Biochemist: What is the target, and how does the starting design sit on it?

Structural biologist: The target is a HigA family addiction module antidote protein from Burkholderiales, possibly just one domain, and the binder is a nanobody. All structures and binding effects here are computed, not measured.

Biochemist: The target sequence is: MTPMHNPPHPGAVLSDWLEGLDGITITAFAAHLGVTRATLSRILNGHASITPDIAIRLEEALGASREMWCGMQMAYDLWIAAQKPRKRIEPLARPATAVKKEDTTGA

The starting nanobody, numbered sequentially along its chain, is: QVQLQESGGGLVQAGGSLRLSCAASGSISSKDPRGWYRQAPGKQREFVAISFRGTLLYAGSVKGRFTISRDNAKNTVYLQMNSLEPEDTAVYYCNVLANFVFYWGQGTQVTVSA

A model of the two together, with the target as the first chain:
Amino acid sequence: MTPMHNPPHPGAVLSDWLEGLDGITITAFAAHLGVTRATLSRILNGHASITPDIAIRLEEALGASREMWCGMQMAYDLWIAAQKPRKRIEPLARPATAVKKEDTTGA
Amino acid sequence: QVQLQESGGGLVQAGGSLRLSCAASGSISSKDPRGWYRQAPGKQREFVAISFRGTLLYAGSVKGRFTISRDNAKNTVYLQMNSLEPEDTAVYYCNVLANFVFYWGQGTQVTVSA
Repeated sequence: MTPMHNPPHPGAVLSDWLEGLDGITITAFAAHLGVTRATLSRILNGHASITPDIAIRLEEALGASREMWCGMQMAYDLWIAAQKPRKRIEPLARPATAVKKEDTTGA
Repeated sequence: QVQLQESGGGLVQAGGSLRLSCAASGSISSKDPRGWYRQAPGKQREFVAISFRGTLLYAGSVKGRFTISRDNAKNTVYLQMNSLEPEDTAVYYCNVLANFVFYWGQGTQVTVSA
């Protein structure tokens, strides 16, 4: 079984993609998205999440779907959360399937 | 669970081409994002290409040289790598984002000699 690897912060993917868009600065792209440069910079450096609002703006601007951005962010967040020390939570007893085989009444 | 197997890596001279394949199995949908990442010695794993719902994304360093494609009937994603440079030397990993989990293959080595 291959070891799981820490997923990249989606801001790193966005940063790498923007490097392929010649001539656009962080300031110009932030203005285009309608957010502050500080907000965008924190996302690109991995210090802030891509929120659903940002994901919608990125879809409109770049074409990659909001579901992709949000999914990548959730995968990152889940991995980070799973690395913290955790107390085990016992599973609740699950009910049997909704239908049981009926016993024949011989009794 | 999702299982991924890369193939197609090897040694190639600069200017050459390689085609990587990644077969996927398990609980995945044709609508799940598929991608390629790479890791050179001493560097962090970096994004190469993503295919999702007809949208193709490429890292700036490979745009115009690499092409991601997929065959949904075979649950396989490909990376066509042309005009290879020594800087492309790395272990290449395919991935699937499914059910909010990044699944990774074991990787395939690509070595580009001068």

Structural biologist: In CDR3, L97 lies against target G71 and M72, F100 against G71 and M74, and F102 against P7, P8, M72 and A75. In CDR2, F52 covers target S65, E67 and M68, T55 meets A64, and L57 rests on W17, A64 and M68. Framework residues Y37, F47 and W104 touch target P8, V13 and H5 respectively, and G60 forms a backbone hydrogen bond with target D16. This design is our initial reference.

Biochemist: What does F102H do in CDR3?

Structural biologist: It is predicted to bind worse. The phenylalanine covers target P7, P8, M72 and A75, and the histidine design cannot be placed reliably. A smaller, more polar ring may cover that nonpolar patch less well.

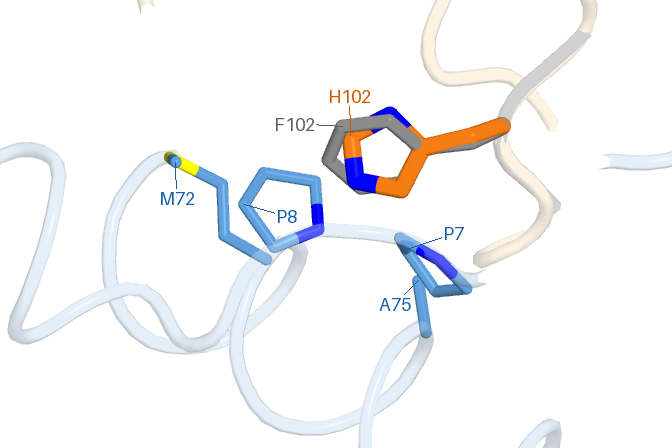
F102H overlaid on the reference pose near target P7, P8, M72 and A75, with the old side chain gray, the new one orange and target residues blue. Only one of the repeated predictions is pictured each time, with dashes for its possible hydrogen bonds; some don't hold up in repeat predictions, and the text doesn't count them.

Biochemist: And R53Y, in CDR2?

Structural biologist: This is also predicted to bind worse. The arginine only grazes target E67, and tyrosine yields no dependable pose. So faint a contact explains little.

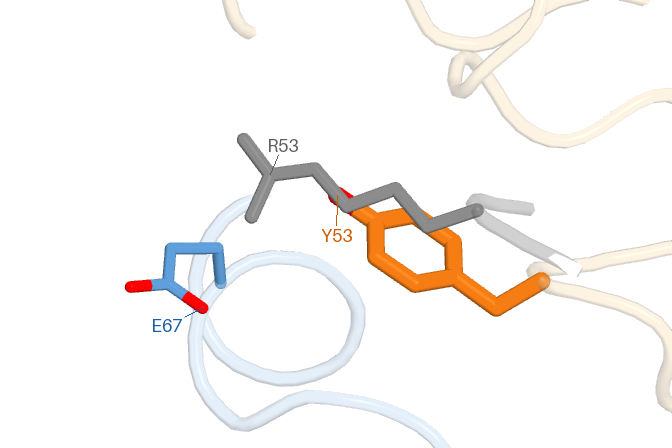
R53Y beside target E67.

Biochemist: What about F102L?

Structural biologist: The prediction is worse binding, with no trustworthy pose. Leucine is hydrophobic too, so that property alone seems insufficient to replace the ring against the target's prolines, M72 and A75.

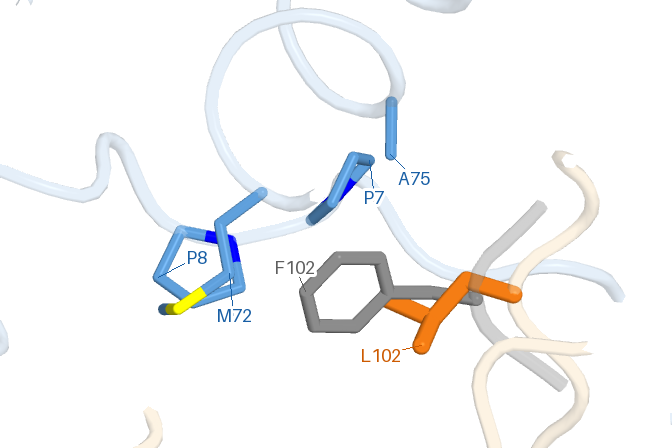
F102L overlaid on the reference pose near target P7, P8, M72 and A75.

Biochemist: How does K31D/V101R/F102H fare?

Structural biologist: It is predicted to bind far better and becomes the reference. Position 31, in CDR1, has no stable target contact before or after. R101 brushes target A75, where valine made no lasting contact, and H102 retains only P7. Elsewhere, binder R53 gains a salt bridge to target E67, and T55 a hydrogen bond to the target's G63 backbone. No single substitution can take the credit, and since F102H alone was unfavorable, context evidently matters.

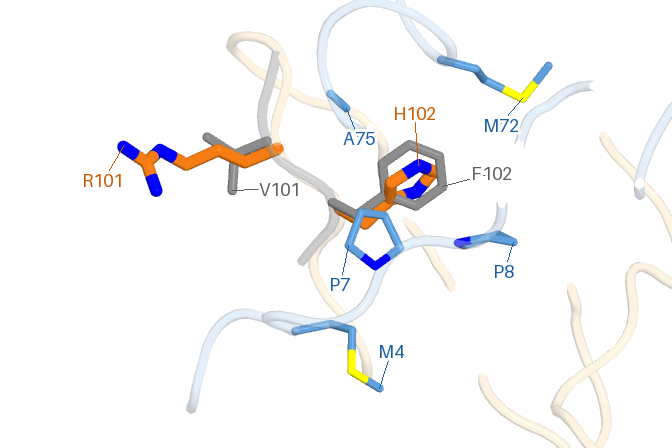
V101R and F102H near target M4, P7, P8, M72 and A75.

Biochemist: What happens with L97A in CDR3?

Structural biologist: That design is predicted to bind far worse. Leucine fits against target G71 and M72, whereas alanine leaves the pose uncertain. Glycine exposes the helix surface, and a methyl group is probably too short to fill the space above it.

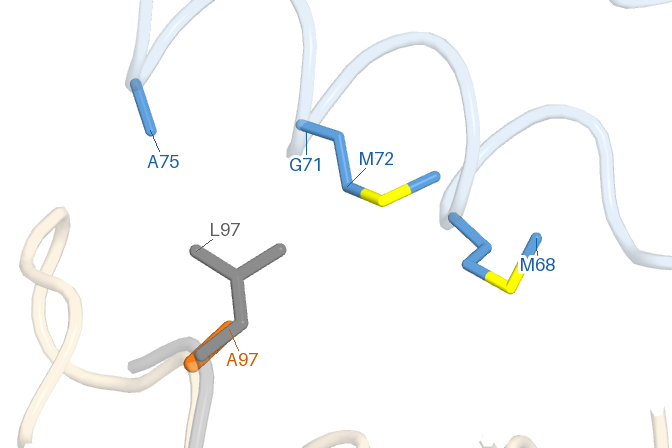
L97A overlaid on the reference pose near target M68, G71, M72 and A75.

Biochemist: And R53K?

Structural biologist: Predicted binding is about the same, so the reference stays. Lysine keeps the positive charge but loses the salt bridge to target E67 and finds no steady partner. That suggests the bridge contributes little.

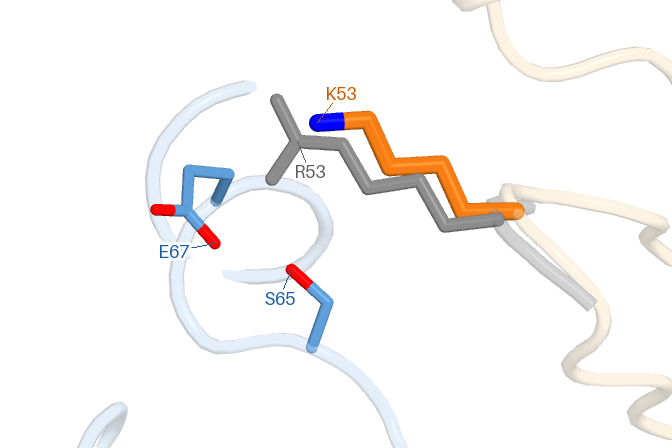
R53K near target S65 and E67.

Biochemist: What of I50L/L57T/Y58R, all in CDR2?

Structural biologist: Together they are predicted to bind far worse, and no reliable pose emerges. In the reference, I50 lightly touches target V13, M68 and M72, L57 nestles against W17, M68 and W69, and Y58 skims W17. Short, polar threonine could suit that hydrophobic surface poorly, but the effects cannot be separated.

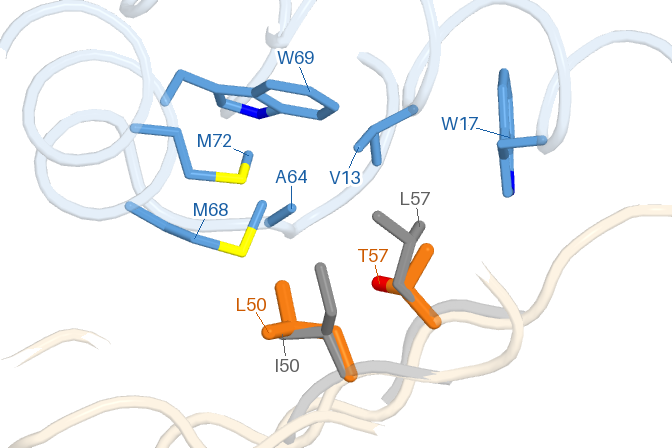
I50L and L57T overlaid on the reference pose near target V13, W17, A64, M68, W69 and M72.

Biochemist: How about L57M?

Structural biologist: It is predicted to bind better and is carried forward as the reference. Methionine meets the same target residues as leucine, W17, M68 and W69, and its flexible, unbranched chain may fit them more comfortably. Binder K63 now touches target G20 and hydrogen bonds to its backbone, while T55 loses its bond to target G63.

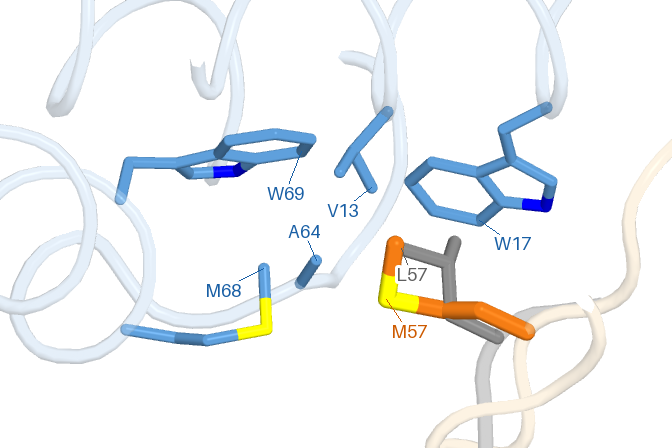
L57M near target V13, W17, A64, M68 and W69.

Biochemist: What does R53L/M57L/H102Y give?

Structural biologist: Far worse predicted binding. The reference has R53 paired with target E67, M57 on W17, M68 and W69, and H102 on P7, but this design has no credible pose to compare. It reverses the favorable methionine substitution, though the other changes may share the blame.

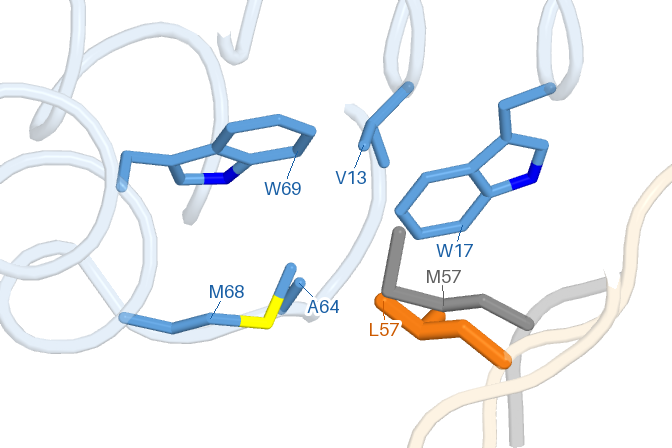
M57L near target V13, W17, A64, M68 and W69.

Biochemist: And reversing a charge with R53D?

Structural biologist: It is predicted to bind about as well as the reference, which keeps arginine. The salt bridge to target E67 disappears, and aspartate just brushes S65. As with lysine, the bridge looks dispensable.

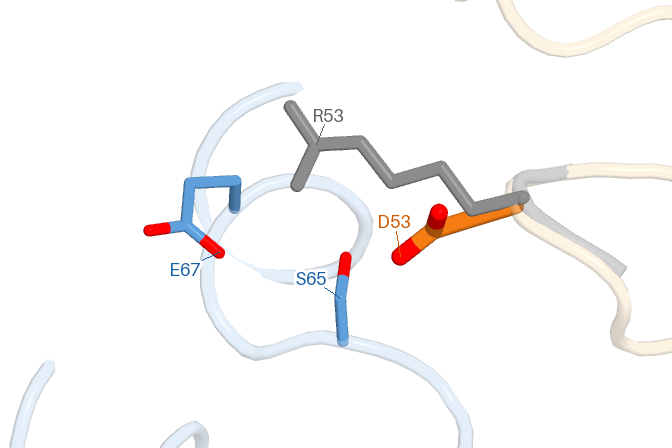
R53D near target S65 and E67.

Biochemist: What does I50M do?

Structural biologist: The design is predicted to bind worse. Isoleucine only skims target V13 and M68. Methionine presses more closely on M68, but binder F47 loses contact with target W17, so the longer chain may disturb neighboring packing.

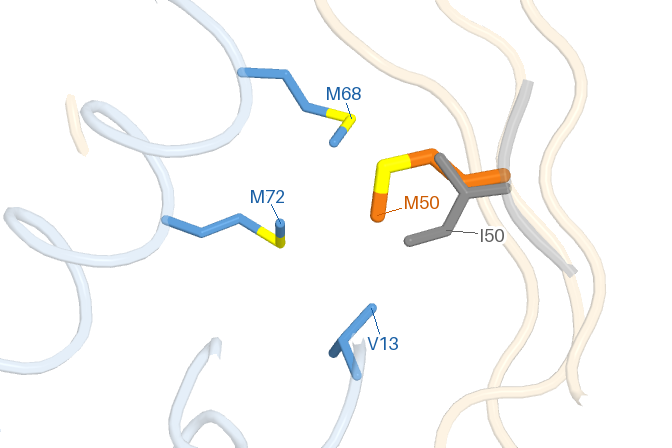
I50M near target V13, M68 and M72.

Biochemist: And F100Q in CDR3?

Structural biologist: It is expected to bind far worse. Phenylalanine lies on target G71 and M74, and with glutamine the pose is unresolved. A polar amide is presumably a poor match for this nonpolar stretch of helix.

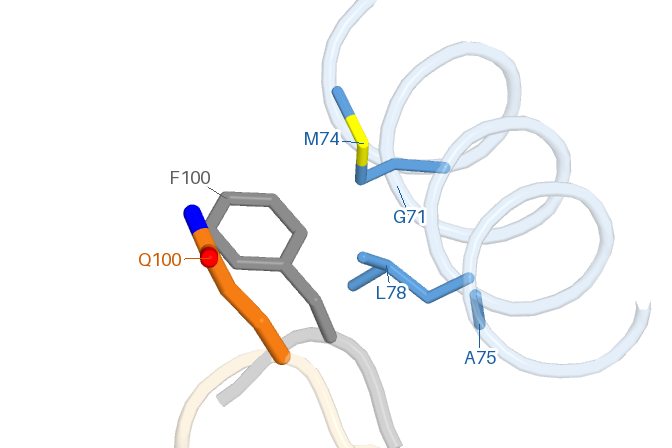
F100Q overlaid on the reference pose near target G71, M74, A75 and L78.

Biochemist: What about F52E in CDR2?

Structural biologist: This design is predicted to bind better and takes over as the reference. Glutamate preserves phenylalanine's packing on target S65 and M68 and adds hydrogen bonds to the S65 side chain and backbone. The ring could not form those, which plausibly explains the gain. Around it, binder P33 picks up target M68, R53 picks up S65, and T55 shifts from A64 to W17. Binder M57 lets go of W69, and F100 of G71.

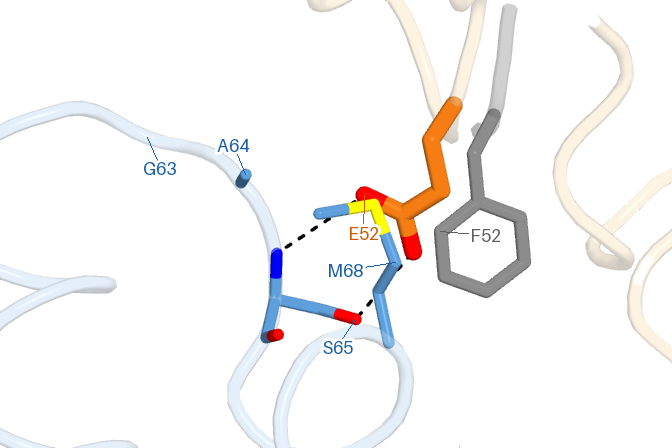
F52E near target G63, A64, S65 and M68.

Biochemist: How does H102M compare?

Structural biologist: Predicted binding is essentially unchanged, and histidine stays. It now only grazes target P7, M72 and A75, whereas methionine settles on P7 and M72, and binder F100 regains target G71. The closer packing brings no evident benefit.

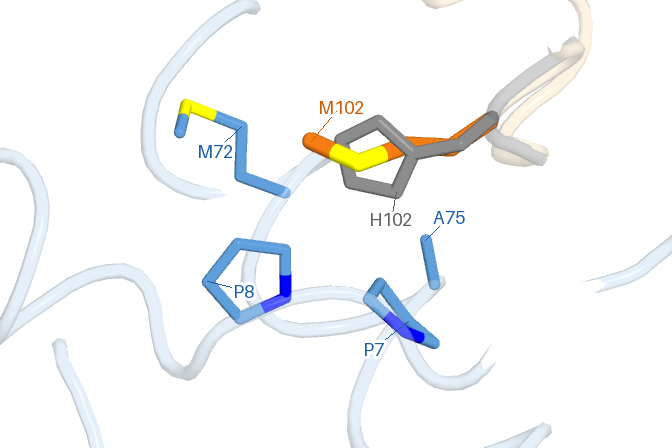
H102M near target P7, P8, M72 and A75.

Biochemist: And D31N in CDR1?

Structural biologist: It is predicted to bind much the same, so aspartate remains. Neither residue holds a target contact, although binder T55 regains target A64. The negative charge here appears unnecessary.

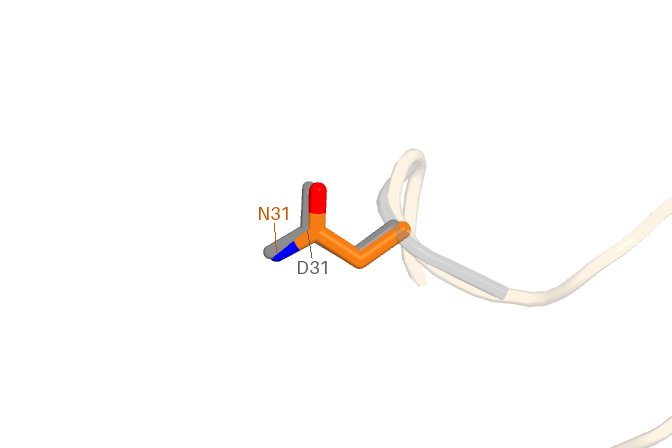
D31N, with no target residue close enough to be drawn.

Biochemist: What does F100L do?

Structural biologist: Predicted binding stays comparable, and the reference is kept. Leucine rests on target M74 just as phenylalanine does. Set beside glutamine, this suggests that nonpolar bulk matters here more than aromaticity.

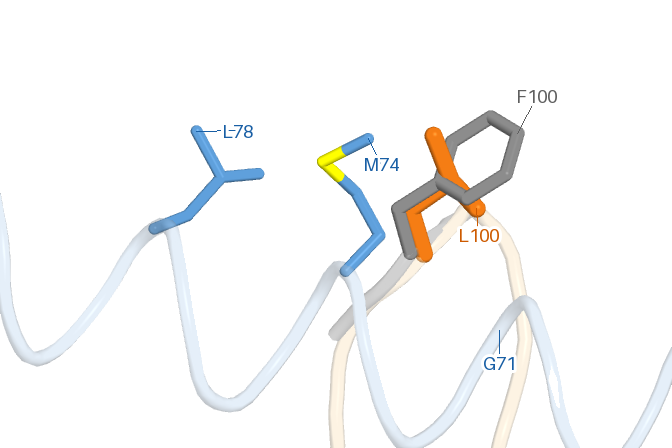
F100L near target G71, M74 and L78.

Biochemist: Which design is best overall?

Structural biologist: The one carrying K31D/F52E/L57M/V101R/F102H, which has a confidently modelled interface and is predicted to bind far better than the start. Its sequence is: QVQLQESGGGLVQAGGSLRLSCAASGSISSDDPRGWYRQAPGKQREFVAISERGTLMYAGSVKGRFTISRDNAKNTVYLQMNSLEPEDTAVYYCNVLANFRHYWGQGTQVTVSA

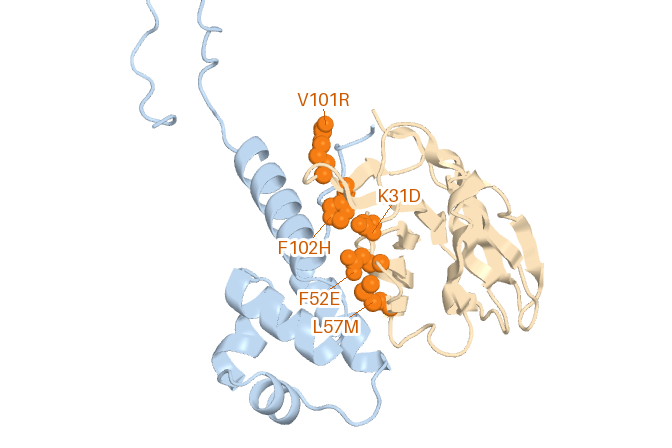
The whole final complex, with the target pale blue, the binder pale orange and side chains that differ from the start as orange spheres.

Biochemist: So what does this target want from a binder?

Structural biologist: The predictions favor hydrophobic cover of its helices, with polar contacts alongside. That means leucine at binder position 97 against target G71 and M72, phenylalanine or leucine at 100 against M74, and methionine at 57 against W17 and M68. Glutamate at 52 supplies hydrogen bonds to target S65. Binder F47 on target V13, D16 and W17, Y37 on P8, and the G60 bond to D16 persist but were never varied.

Position 53 accepts arginine, lysine or aspartate, 31 accepts aspartate or asparagine, and what suits 102 depends on the surrounding design. The predictions argue against alanine at 97, glutamine at 100 and methionine at 50, and, in the starting design, against tyrosine at 53 or a lone switch to histidine or leucine at 102.